The target is Dps, a DNA-binding ferritin-like protein.

Target sequence: MIEDLVSRVFAMRNAAHLAHWSTKSYAEHKALGKFYDELIDKIDSIIEAYQGWFGLIGEVRMIVMSKKDIAEAIRTDLTWMGANRDKICKKNTMMENLIDDLMQLYSTTHYKLVNLK

Starting antibody Fv, numbered sequentially along each chain: VH: DVQLQESGPSLVKPSQTLSLTCSVTGDSFTSRRWSWIRKFPGNRLEYMGYVDDKGDTDYNPSLKSRISITRDTSKNQYYLDLNSVTTEDTATYYCANGLGKYWGQGTLVTVSA VL: DIVLTQSPATLSVTPGNSVSLSCRASQSIIFAYHWYQQKSHESPRLLIKFVSMRASGIPSRFSGSGSGTDFTLSINSVETEDFGMYFCQQSDDDPPTFGGGTKLEIK

A model of the two together, with the target as the first chain:
């Protein structure tokens, strides 16, 4: 389960970076820039904590996100994280705090992208 | 688990700077947002802002000209400075972390002449 | 800023009965919506995060629901320890904002 999270986060980071380059909205440009930068730091902290508690993660499959709408992509993965939170965290309080922090980033970023006018 | 404790003066005069310290003990991996929240008389809560692990801050726009939140990772402390206070800044001040999971006990700060 | 309006301001209930507390947002919120309890002389206590996820150690009689602008905290079979203030919070839009609170008191 943790390996699937990593796969999704790496795909999302790349998709957000590409959307950051292609947008003509200054507000969207800033929101996506902050988003993909913070993603890498957050996933690194999550995996370091996971490996400290549970040992090395397995093979991570690199996936390509083919979503056309970055806000919809963020929403989709936020829903997936909510549904799988307990499986990812394994009842570990530190993991729960870190995953909740990641979900907060997705939620705030989604809000900004949808409500920019 | 994480424990938070506010400290600082309970009385501040108008126009002075209110300075508070939050001392953090326990697991340092719990959250990257080190926040201040205050509760006014009448039960109104206001999110004041945060400082994160990288030293980046995000402040409530209503306070952005007067507020500074800083941290000292070697002491596991973070700080609130609120400049040019008035009696309207009288409130109970809380430090908080973990997206609202952890709160200090709160400290009442009264601003009066 | 997103304004959160809580209703009712005060809710009187006999222990054992169930209640629902309402929070309405001035703009749609999709996920980062939370509920806190605060008893006299205590710090706020996180009850529900992300609309419907109970925080660790929170009894199952507490549940959250809602979407868009309308959110509800439900307490089944209120116990005497549940009396106090309840606040909703959003953290989708910066700055995070809180509702004005609902006081839950014994009838």

All structures and outcomes here are computed predictions, not measurements.

The first mutant is light-chain S91G. This CDR-L3 serine hydrogen-bonds to target Q104 through its side chain, and to Q104 and T108 through its backbone. The mutant comes out behind the starting design in the prediction, so the start remains the baseline. Glycine keeps the backbone bonds, which suggests that the cost lies in the missing hydroxyl bond or a looser loop.

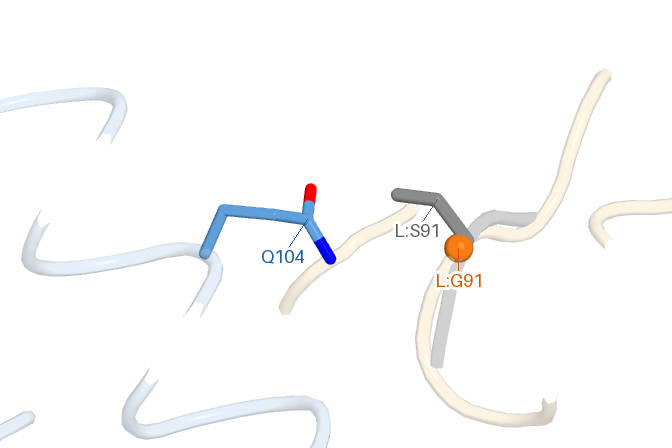
Light-chain S91G beside target Q104, with the old side chain in gray, the new residue in orange and the target in blue. Dashes in these pictures mark polar contacts in a single prediction; the text follows the consensus of the predictions, so the two can differ.

Light-chain F50L replaces a CDR-L2 ring that rests against target D100 and M103. In the prediction it falls far behind, and no reliable pose emerges. Leucine is also hydrophobic, so the site probably depends on the ring's broad, flat shape.

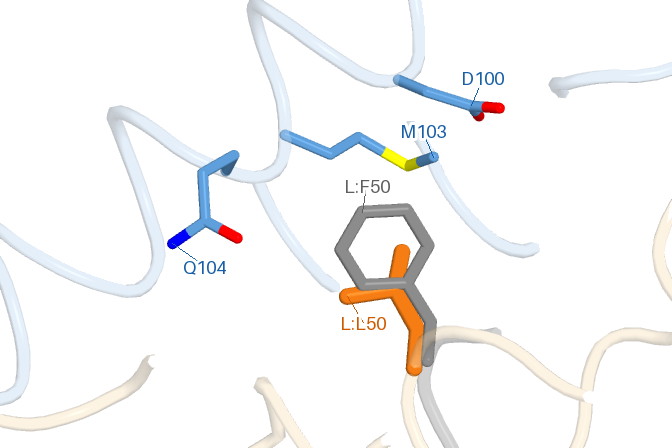
Light-chain F50L, overlaid on the earlier pose, with target D100, M103 and Q104.

In CDR-L1, light-chain A32L changes an alanine whose backbone hydrogen-bonds to target S107. This mutant lands far behind the baseline and cannot be placed on the target with confidence. A backbone that close to the target helix may leave little room for a larger side chain.

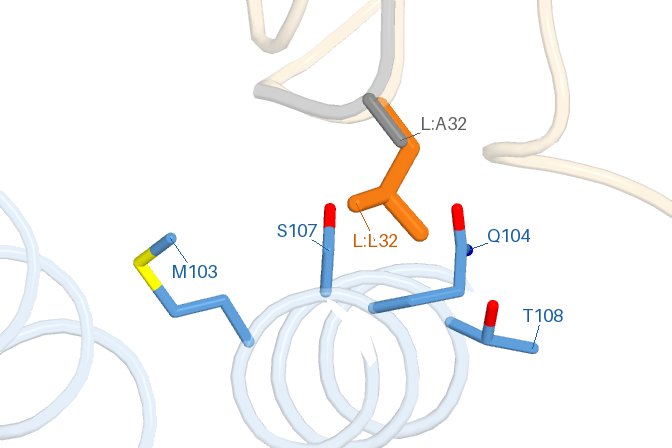
Light-chain A32L, overlaid on the earlier pose, with target M103, Q104, S107 and T108.

The next mutant combines heavy-chain Y102F with light-chain S28D/F50Y. On the target, the tyrosine hydrogen-bonds to N97, the serine grazes Y111, and the phenylalanine lies against D100 and M103. The prediction puts the combination far behind, with no dependable pose. Removing a bonding hydroxyl, adding a charge or pushing a hydroxyl into a packed site could each hurt, and their effects cannot be separated.

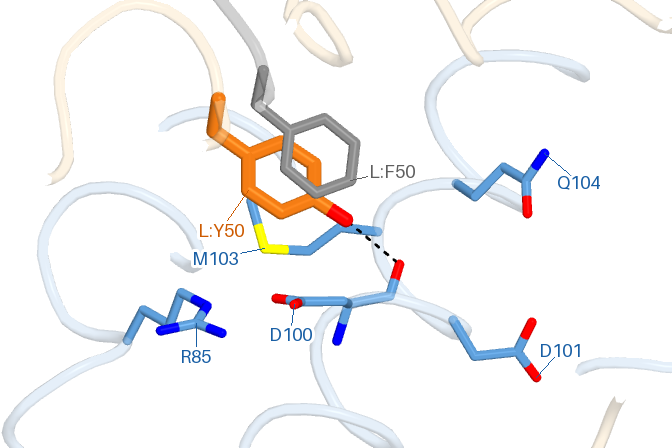
Light-chain F50Y among target R85, D100, D101, M103 and Q104.

Light-chain S91P replaces the serine that bonds to target Q104 and T108. It comes out far behind, and its placement is uncertain. Proline lacks the hydroxyl, as glycine does, but it also removes the backbone NH and restricts the backbone angles, which may distort CDR-L3.

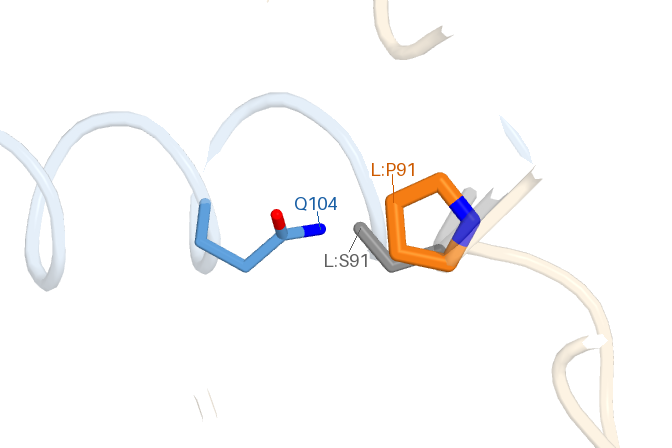
Light-chain S91P next to target Q104.

Light-chain I30L alters a CDR-L1 residue that sits against target H110. The mutant comes out ahead in the prediction and becomes the baseline. Leucine keeps H110 and also reaches target R75 and L78. It branches farther from the backbone than isoleucine, which likely fits the same hydrophobic bulk more snugly into this patch. Elsewhere, heavy-chain R32 now lies near target K42, another positive charge.

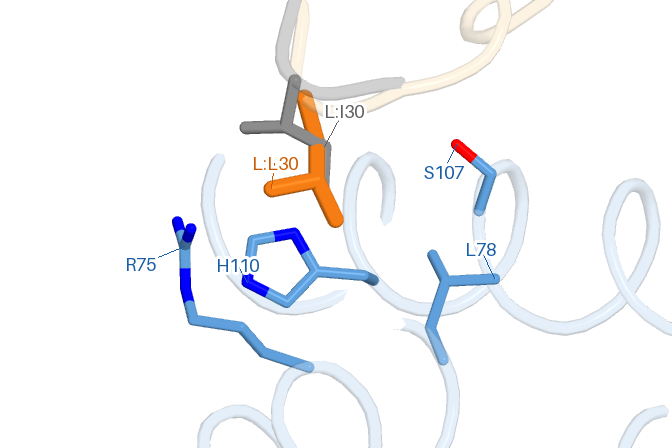
Light-chain I30L with target R75, L78, S107 and H110.

In CDR-L3, light-chain D92E lengthens an aspartate that hydrogen-bonds to target S107 and leans on S107 and Y111. The prediction places it ahead, so it is carried forward. Glutamate keeps the packing but loses that hydrogen bond. The backbone bonds from light-chain A32 to target S107 and from light-chain S91 to target T108 also disappear. These contacts do not explain the gain.

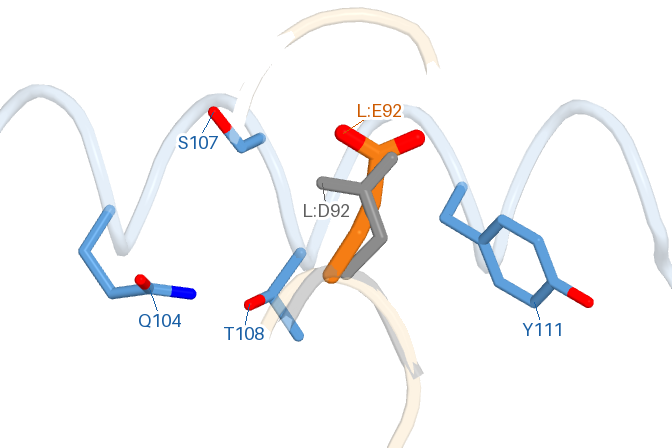
Light-chain D92E with target Q104, S107, T108 and Y111.

Light-chain E92K reverses the charge of the glutamate now resting on target S107 and Y111. It ends up far behind, without a trustworthy pose. Both acidic residues are accommodated here, so positive charge or lysine's extra length may be the trouble, although neither acid shows a salt bridge to the target.

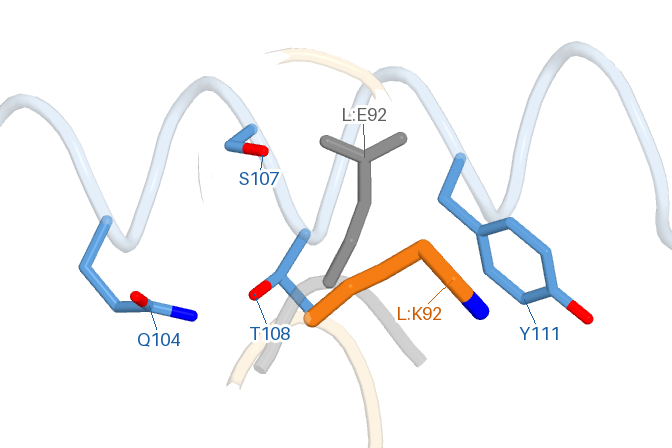
Light-chain E92K beside target Q104, S107, T108 and Y111.

Heavy-chain L99V/Y102F comes together with light-chain F31N. In CDR-H3, the leucine contacts target D100 and Q104 and the tyrosine skims T93 and N97, while the CDR-L1 phenylalanine covers target L78 and M103. This mutant comes out behind in the prediction. Valine makes no lasting contact, and the new phenylalanine only brushes N97. Asparagine keeps L78 and trades M103 for a hydrogen bond to target S107. Reduced packing plausibly outweighs both that bond and the separation of heavy-chain R32 from target K42, but no single replacement can be blamed.

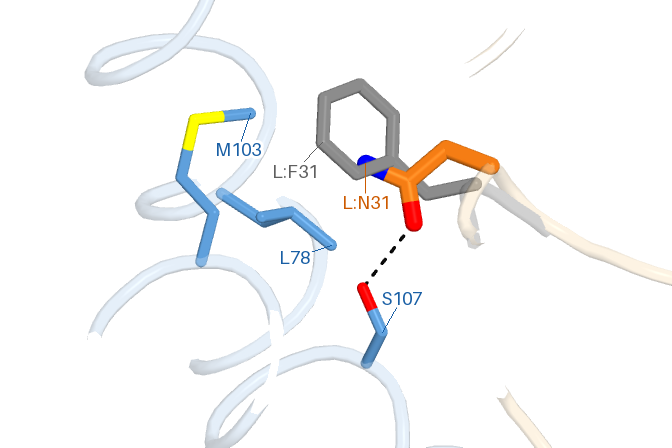
Light-chain F31N with target L78, M103 and S107.

Light-chain Y33F removes the hydroxyl from a CDR-L1 residue with no consistent target contact. It moves ahead in the prediction and is kept. Phenylalanine does not engage the target either, but the backbone of light-chain E92 gains a hydrogen bond to target T108, while light-chain M53 loses contact with target M103. Any benefit is probably indirect, perhaps through how the loops settle.

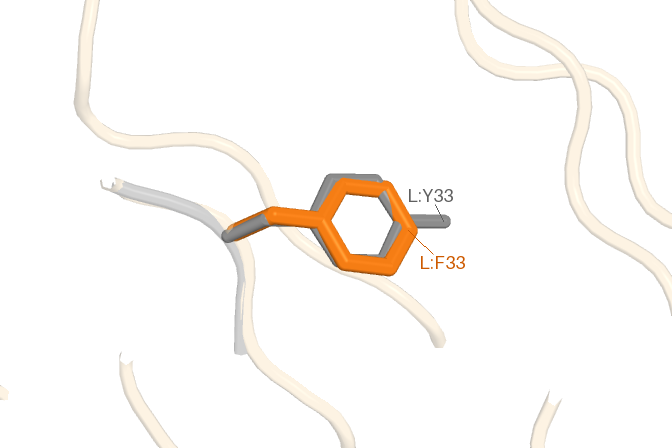
Light-chain Y33F, with no target residue near enough to be drawn.

Heavy-chain S31I/R32S/G100L spans CDR-H1 and CDR-H3. The serine and glycine have no regular target partners, whereas the arginine presses against target D101 and the similarly charged K42. The trio comes out ahead and forms the new baseline. Neither the isoleucine nor the leucine holds a target contact, and the new serine only grazes K42 and D101. Heavy-chain T30 and K101 gain hydrogen bonds to target N97 and heavy-chain L99 reaches target D101, while light-chain E92 loses its bond to target T108. Relief of charge repulsion is one plausible reason, and reshaping of the loops is another.

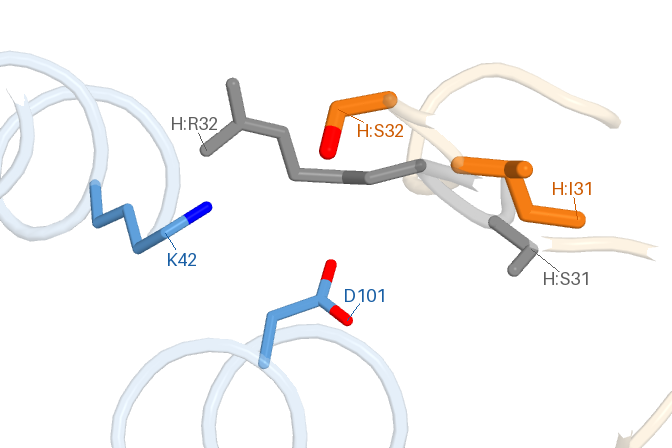
Heavy-chain S31I/R32S with target K42 and D101.

Heavy-chain S32E puts an acid in place of the serine that lightly touches target K42 and D101. The prediction leaves it behind the baseline. Glutamate forms a salt bridge with K42 but also approaches the negative D101, and heavy-chain T30 loses its bond to target N97. With opposite target charges side by side, either arginine or glutamate meets a repelling neighbor, which may be why a small neutral residue suits the spot.

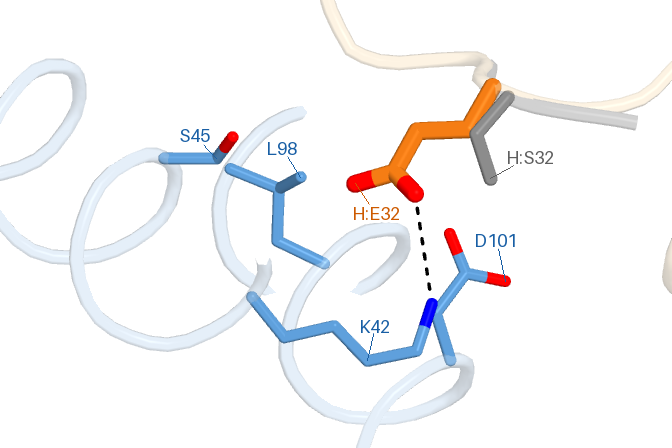
Heavy-chain S32E among target K42, S45, L98 and D101.

Light-chain A32L is now made on the current baseline, where the alanine has only glancing contact with target Q104 and S107. It comes out far behind. Leucine packs against both, and light-chain E92 and D93 gain hydrogen bonds to target S107 and Y111, respectively. However, light-chain K49 loses its packing against target D100, and light-chain M53 loses target G82 and M103. The added bulk seems to lever the CDR-L2 region away from the target.

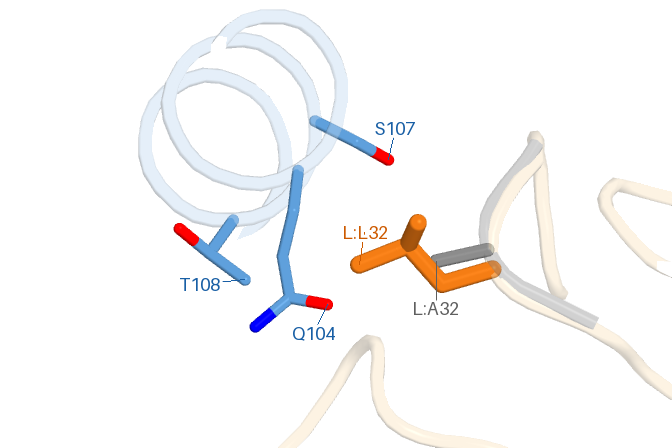
Light-chain A32L with target Q104, S107 and T108.

Heavy-chain D53Y/D58V is paired with light-chain F31A. Neither CDR-H2 aspartate has a stable target contact, while the phenylalanine lies on target L78 and M103. This mutant comes out ahead in the prediction, and all three replacements are kept. The tyrosine packs against target E38 and D41 and hydrogen-bonds to D41, while the valine finds no steady partner. The alanine retains L78 and makes a backbone bond to target S107.

Nearby, heavy-chain I31 meets target D41 and heavy-chain K54 forms a salt bridge with target D37. Against that, heavy-chain D52 approaches the like charge of target E38, and heavy-chain T30 loses target M94, N97 and L98. Exchanging an acid for a hydrogen-bonding ring beside this acidic stretch probably helps, though no mutant tests it alone.

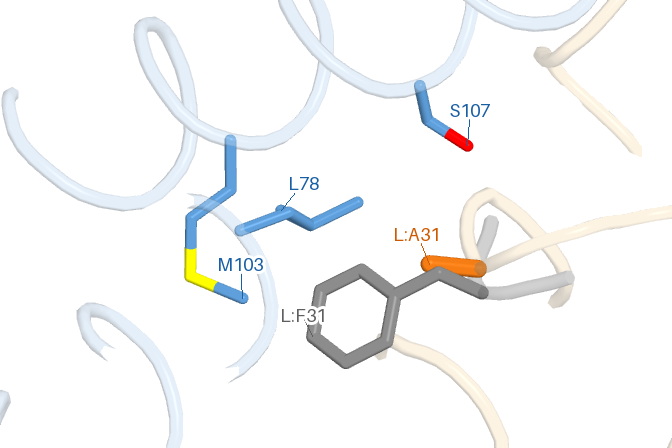
Light-chain F31A with target L78, M103 and S107.

Light-chain A32Q replaces the alanine whose backbone, in this baseline, again bonds to target S107. The prediction puts it far behind and yields no reliable pose. Polar glutamine and nonpolar leucine both fare badly, which points to size as the problem.

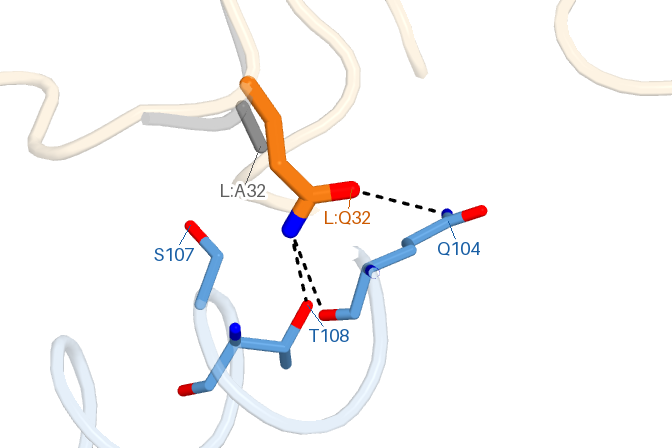
Light-chain A32Q beside target Q104, S107 and T108.

The best design overall carries heavy-chain S31I/R32S/D53Y/D58V/G100L and light-chain I30L/F31A/Y33F/D92E. It comes out far ahead of the start in the prediction, with a confidently modelled interface.

Final sequences: VH: DVQLQESGPSLVKPSQTLSLTCSVTGDSFTISRWSWIRKFPGNRLEYMGYVDYKGDTVYNPSLKSRISITRDTSKNQYYLDLNSVTTEDTATYYCANGLLKYWGQGTLVTVSA VL: DIVLTQSPATLSVTPGNSVSLSCRASQSILAAFHWYQQKSHESPRLLIKFVSMRASGIPSRFSGSGSGTDFTLSINSVETEDFGMYFCQQSEDDPPTFGGGTKLEIK

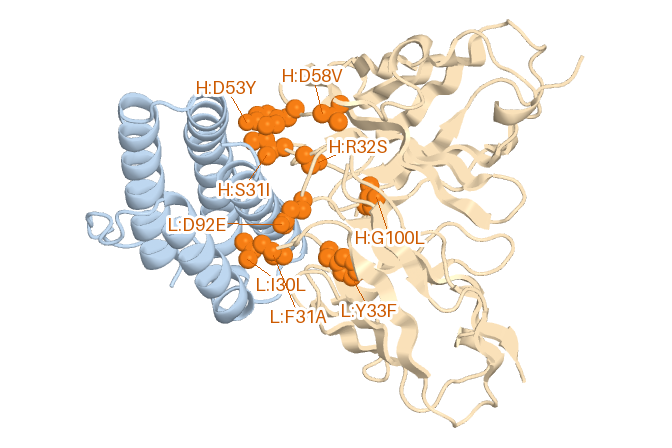
The whole final complex, with the target in pale blue, the binder in pale orange and the side chains that differ from the start as orange spheres.

Against this target, the predictions favor a light chain fitted closely to the helix running from D100 to Y111. That means a small alanine at light-chain position 32 beside target S107, a serine at 91 bonding to target Q104, and a phenylalanine at 50 over target D100 and M103. Leucine is preferred at light-chain 30, against target R75, L78 and H110, and glutamate at 92, against target S107 and Y111. Light-chain K49 supplies a salt bridge to target D100, though it is never varied. Light-chain 31 can do without its ring, and phenylalanine at 33 appears to help indirectly.

For the heavy chain, the evidence comes mostly from combined replacements and is less certain. The favored design has a small neutral residue at 32 near target K42 and D101, with tyrosine at 53 and lysine at 54 facing the target's acidic D37, E38 and D41. It also keeps heavy-chain L99 against target D100, and heavy-chain K101 and Y102 bonded to target N97.

The predictions disfavor bulk at light-chain 32, leucine at light-chain 50, glycine or proline at light-chain 91, lysine at light-chain 92, and probably either charge at heavy-chain 32. A new salt bridge or extra packing can still leave a design behind when it disturbs the neighboring contacts.